The surface that this nanobody covers on its target, a Streptomyces 4'-phosphopantetheinyl transferase family protein, is built largely from helices, with strands and loops alongside. It mixes leucine, proline and tryptophan side chains with charged ones. Structures and outcomes alike are computed rather than measured, each effect coming from a comparison of predicted interfaces.

Target sequence: MLISSGLEFSLSYSGDLVLIGAASGPIGVDVEPAPQLEVAEQLAKSLHPAECEEVETALPEDRPAVFARLWARKEAYLKGLGTGLGRDAAADDVRGDLPGWCLTDLPVDSGYAAALAVGSTAPSTLLLHRALPG

Starting binder: QVQLQESGGGLVQAGGSLRLSCAASGNISEIRALGWYRQAPGKEREFVAAILSDWLKSYADSVKGRFTISRDNAKNTVYLQMNSLKPEDTAVYYCASLYYDYWGQGTQVTVSS

At the start, the binder's CDR2 loop gathers L52, W55 and L56 around target W71. In CDR1, R32 forms a salt bridge with target E32, while in CDR3, L98 meets target V39 and Y99 lies against target P33 and P35. Each candidate is made from the current lead, the best design so far, and compared with it.

## Candidate 1

Carrying L56E+L98Y, the binder is predicted to bind far worse than the starting design. L56 had rested against target S46, W71 and A89, and L98 against target V39. The variant cannot be placed reliably, so its contacts are unknown. A charge in largely nonpolar surroundings could be costly, as could the bulkier ring. Neither mutation is kept.

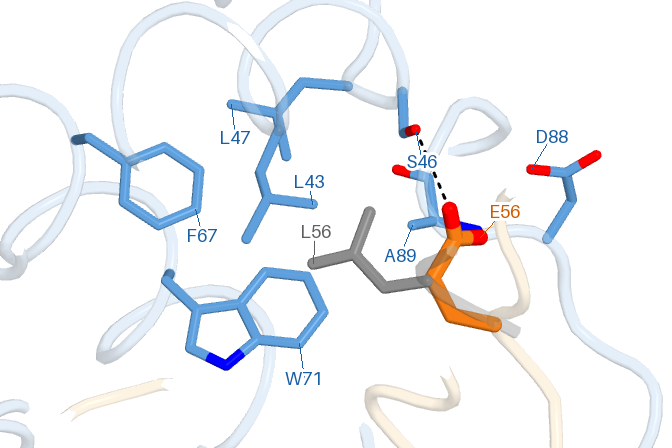
L56E near target S46, W71 and A89, with the old side chain gray, the new one orange and target residues blue. The close-ups each come from a single predicted structure, whose polar contacts are dashed; some don't hold up in repeat predictions, and the text doesn't count them.

## Candidate 2

Predicted binding after S58Y+L98Y deteriorates sharply. The small S58 of CDR2 had touched target L43 and hydrogen-bonded to the backbone of target Q42. No dependable complex emerges, and the starting design stays. L98Y is common to both losses so far, which makes it a suspect without isolating it.

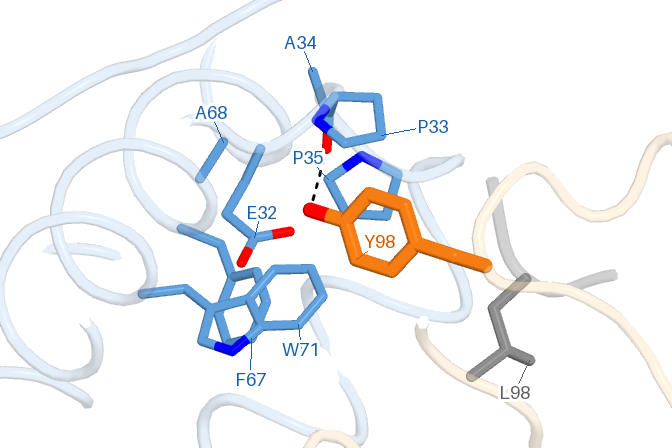
L98Y with target P33, P35, F67 and W71.

## Candidate 3

The R32W+Y100L mutations are predicted to compromise affinity. R32 had supplied a salt bridge to target E32 and a hydrogen bond to the backbone of target V31; tryptophan instead lies against target E32, P33 and W71. Binder position 100, in CDR3, only grazes the target in either form. Although binder Y99 gains a backbone hydrogen bond to target Q36, packing seems a poor substitute for the charge pair. The pair is dropped.

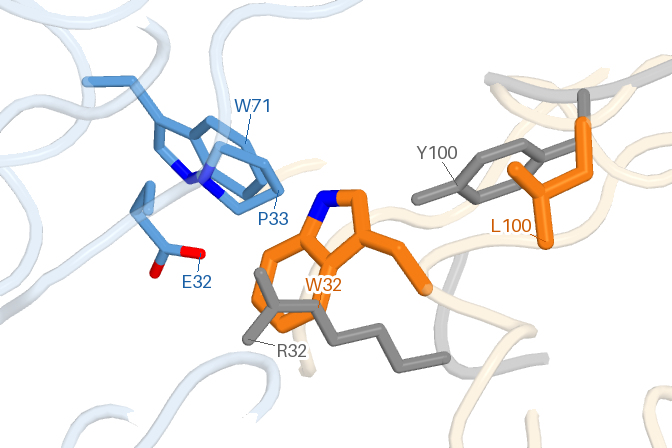
R32W+Y100L with target E32, P33 and W71, the old binder laid onto the new pose.

## Candidate 4

Our model estimates that S29R+Y99I boosts binding. Isoleucine keeps the tyrosine's contacts with target P33 and P35 and adds target W71, suggesting that a compact aliphatic group suits this nonpolar patch. In CDR1, S29 had leaned on target Y13, whereas R29 just brushes target G15, and binder R32 loses its hydrogen bond to target V31. The contacts point toward I99, but the two effects are not separated. This candidate becomes the current lead.

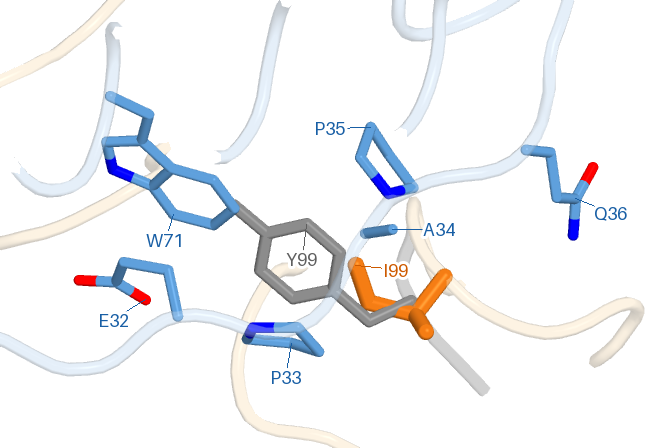
Y99I with target P33, P35 and W71.

## Candidate 5

For D54W+D101S, the computed consequence for complex formation is little or no difference. Both aspartates had been at the fringe of the interface. Now W54 in CDR2 rests on target L85, and S101 in CDR3 hydrogen-bonds to target Q36, while binder W55 shifts from target K79 to E75. Such peripheral gains apparently add little overall, and the current lead stays.

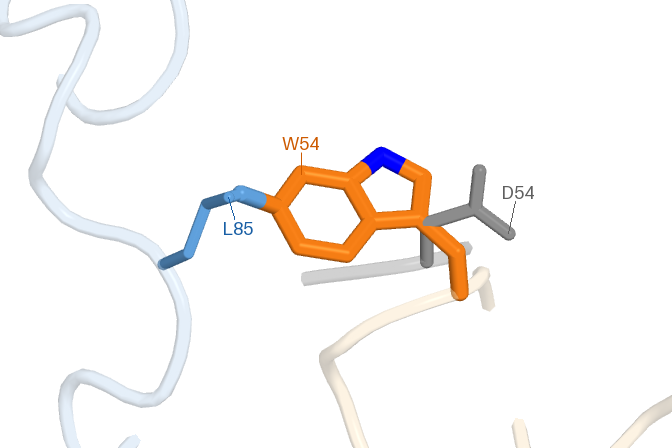
D54W beside target L85.

## Candidate 6

The R29K+L52V variant's affinity is estimated to be lower than that of the current lead. K29 settles against target Y13, but V52 reaches only target L43 and W71, where leucine also met F67. Elsewhere, binder R32 gains a salt bridge with target E75, binder W55 trades target K79 and G84 for W71 and K74, and binder L56 leaves target A89. The shorter valine may underfill its site and unsettle CDR2. Both mutations are discarded.

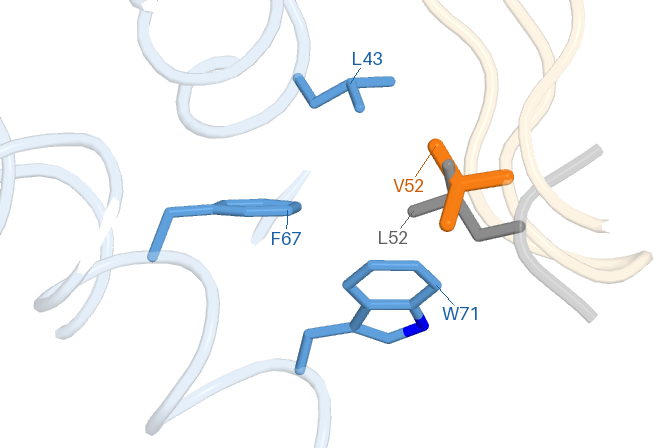
L52V with target L43, F67 and W71.

## Candidate 7

Carrying S53V, the binder is expected to bind far worse than the current lead. S53, in CDR2, had hydrogen-bonded to E75 on a target helix, and the variant has no trustworthy placement. Here a single mutation accounts for the loss. Valine probably fails because it removes the hydroxyl and sets a branched, nonpolar group beside a carboxylate. Serine stays.

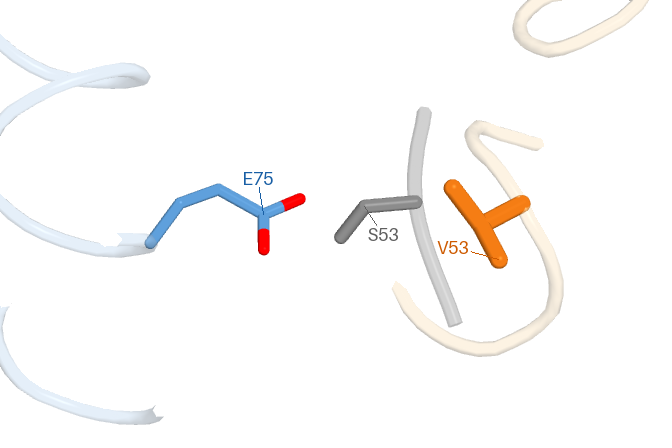
S53V beside target E75.

## Candidate 8

Modelled binding after L52E+S53I deteriorates greatly. L52 had nestled among target L43, F67 and W71, and S53 had bonded to target E75. The new arrangement is uncertain, but isoleucine cannot supply that bond, and glutamate would bring a negative charge to a hydrophobic site with an acidic neighbour. The current lead is unchanged.

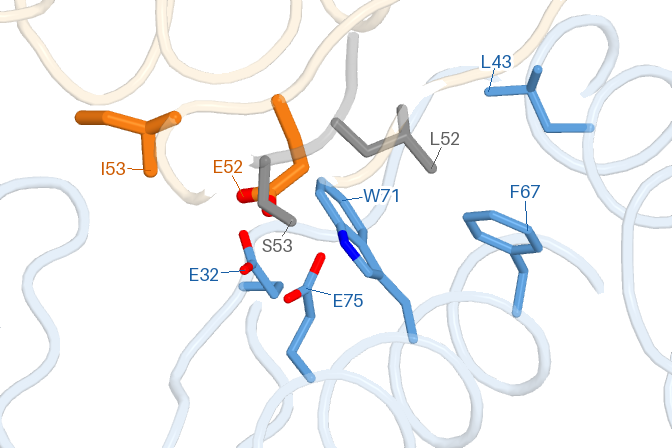
L52E+S53I laid onto the earlier design's pose, with target L43, F67, W71 and E75.

## Candidate 9

The S58L mutation is predicted to boost affinity greatly. In the current lead, the serine hydrogen-bonds to target S46; leucine gives up that bond and fits against target L43 and S46. Binder K64, in the framework, also gains a salt bridge with target D88. Covering this helical surface seems worth more than the serine's bond, though the new charge pair may contribute. S58L joins S29R and Y99I in the current lead.

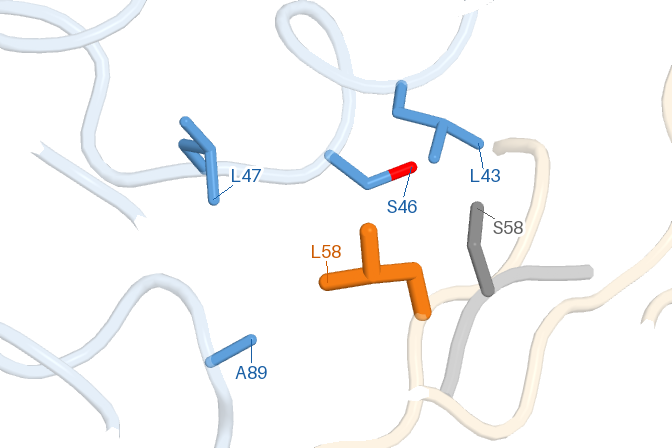
S58L with target L43, S46, L47 and A89.

## Candidate 10

Our model estimates that L52S+K57T diminishes binding severely. S52 still touches target W71 and now hydrogen-bonds to target E75, but binder S53 loses its own bond to that residue. Binder D54 comes close to the like charges of target D30 and E75. Binder R29 loses a salt bridge with target D16 and binder I99 parts from target W71, although binder R32 gains a hydrogen bond to the backbone of target Y13. Binder position 57 is marginal before and after, so L52S is the likelier cause. Neither is retained.

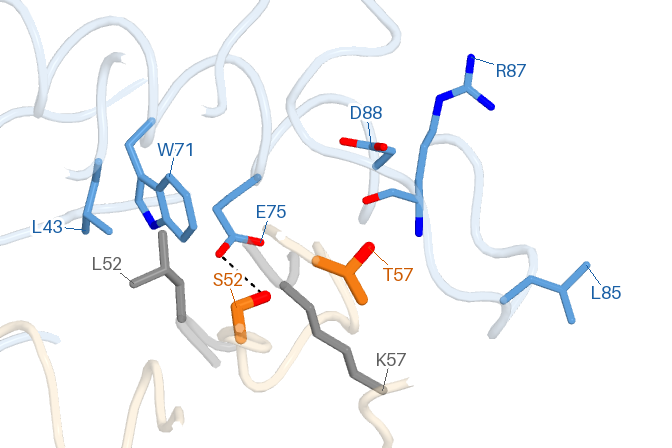
L52S+K57T with target W71, E75, L85 and R87.

## Candidate 11

For R32K+W55G, the predicted consequence for complex formation is a large loss. R32 had paired with target E32, and W55 had covered target L78 and K79. No reliable structure shows what replaces these contacts. Lysine preserves the charge with less reach, whereas glycine removes the whole aromatic side chain and may loosen CDR2, plausibly the greater cost. The current lead stands.

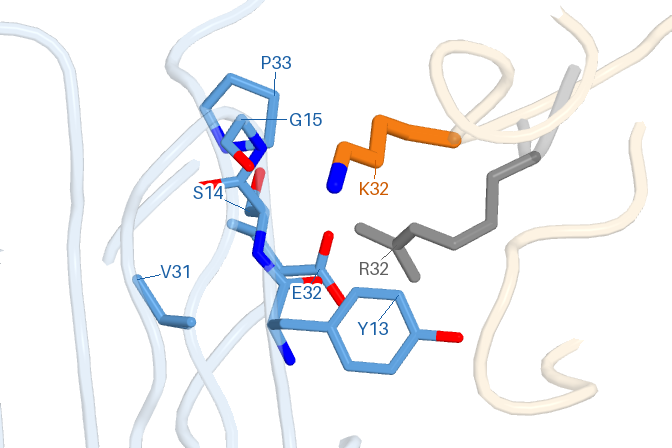
R32K laid onto the earlier design's pose, with target Y13, V31 and E32.

## Candidate 12

The S53I+L98Y variant's affinity is estimated to be far below that of the current lead. It loses the hydroxyl that bonded to target E75 and enlarges the side chain that met target V39, and its position on the target is unresolved. Both mutations have appeared in earlier losses, so either or both could be responsible. They are set aside.

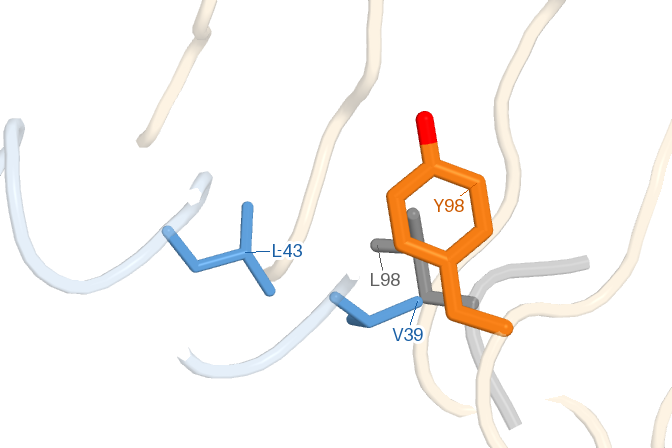
L98Y with target V39 and L43.

## Candidate 13

Carrying A50L+L56F, the binder is predicted to bind far worse than the current lead. In CDR2, A50 had only skimmed target L43, while L56 sat among target K74, E75, L78 and A89. Enlarging both may crowd the interface, although no credible complex is available to confirm this. Neither is carried forward.

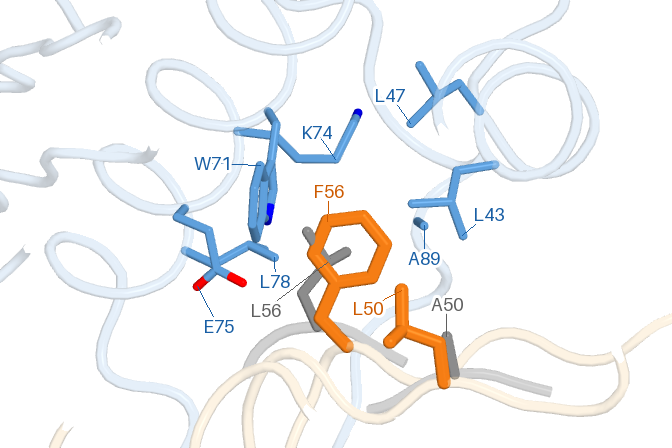
A50L+L56F with target L43, K74, E75, L78 and A89.

## Candidate 14

Computed binding after S53P+I99V falls steeply. Proline cannot reproduce the serine's hydrogen bond to target E75 and restricts the loop's backbone. Valine shortens the side chain that spanned target P33, P35 and W71. With the binding geometry uncertain, the earlier S53V result makes proline the stronger suspect. The current lead is retained.

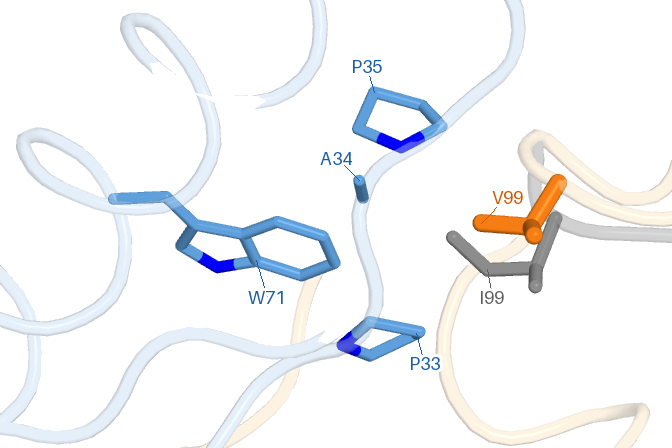
I99V laid onto the earlier design's pose, with target P33, P35 and W71.

## Candidate 15

The L52M+L98M mutations are predicted to raise affinity. In the current lead, L52 rests on target W71; M52 keeps that contact and also reaches target L43. Binder position 98 moves from target V39 to L43, and binder K57 gains contact with target L85. Flexible, unbranched methionines may mould to this nonpolar surface, though neither can be credited alone. Both are kept.

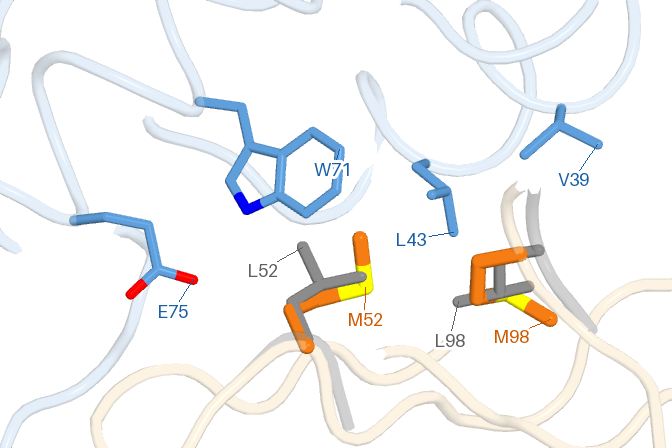
L52M+L98M with target V39, L43, W71 and E75.

## What the target asks of a binder

The best design overall is candidate 15, which carries S29R+L52M+S58L+L98M+Y99I. Its interface is modelled with confidence, and it is predicted to bind far better than the starting design.

Final binder: QVQLQESGGGLVQAGGSLRLSCAASGNIREIRALGWYRQAPGKEREFVAAIMSDWLKLYADSVKGRFTISRDNAKNTVYLQMNSLKPEDTAVYYCASMIYDYWGQGTQVTVSS

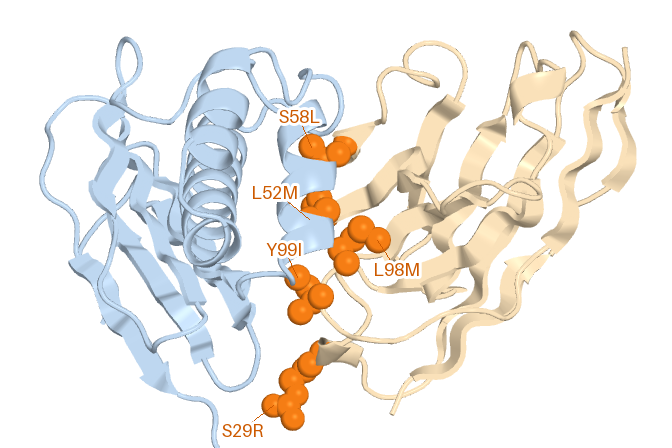
The final complex, with the target pale blue, the binder pale orange and side chains that differ from the start as orange spheres.

The predictions favor a hydrophobic centre of aliphatic side chains over target L43 and W71. Binder M52 touches both, binder F47, L58 and M98 gather on L43, and binder I99 links W71 to target P33 and P35. Beside them, binder W55 and L56 cover the helical surface around target L78. Among the gains, only leucine at 58 is established by a single mutation.

Around this centre, the predictions favor matched polar partners. The clearest is binder S53, which hydrogen-bonds to target E75: every candidate that replaces it fares far worse. Binder R29, R32 and K64 answer the target's acidic D16, E32 and D88, respectively.

The changes to avoid are less certain where mutations came in pairs. Predicted losses accompany shorter or polar residues at binder position 52, glutamate or phenylalanine at 56, tyrosine at 58 or 98, and replacement of R32 or W55. Extra contacts at 54 and 101 bring no evident benefit. The favored binder fits the nonpolar centre closely while keeping a hydroxyl and positive charges opposite the target's carboxylates.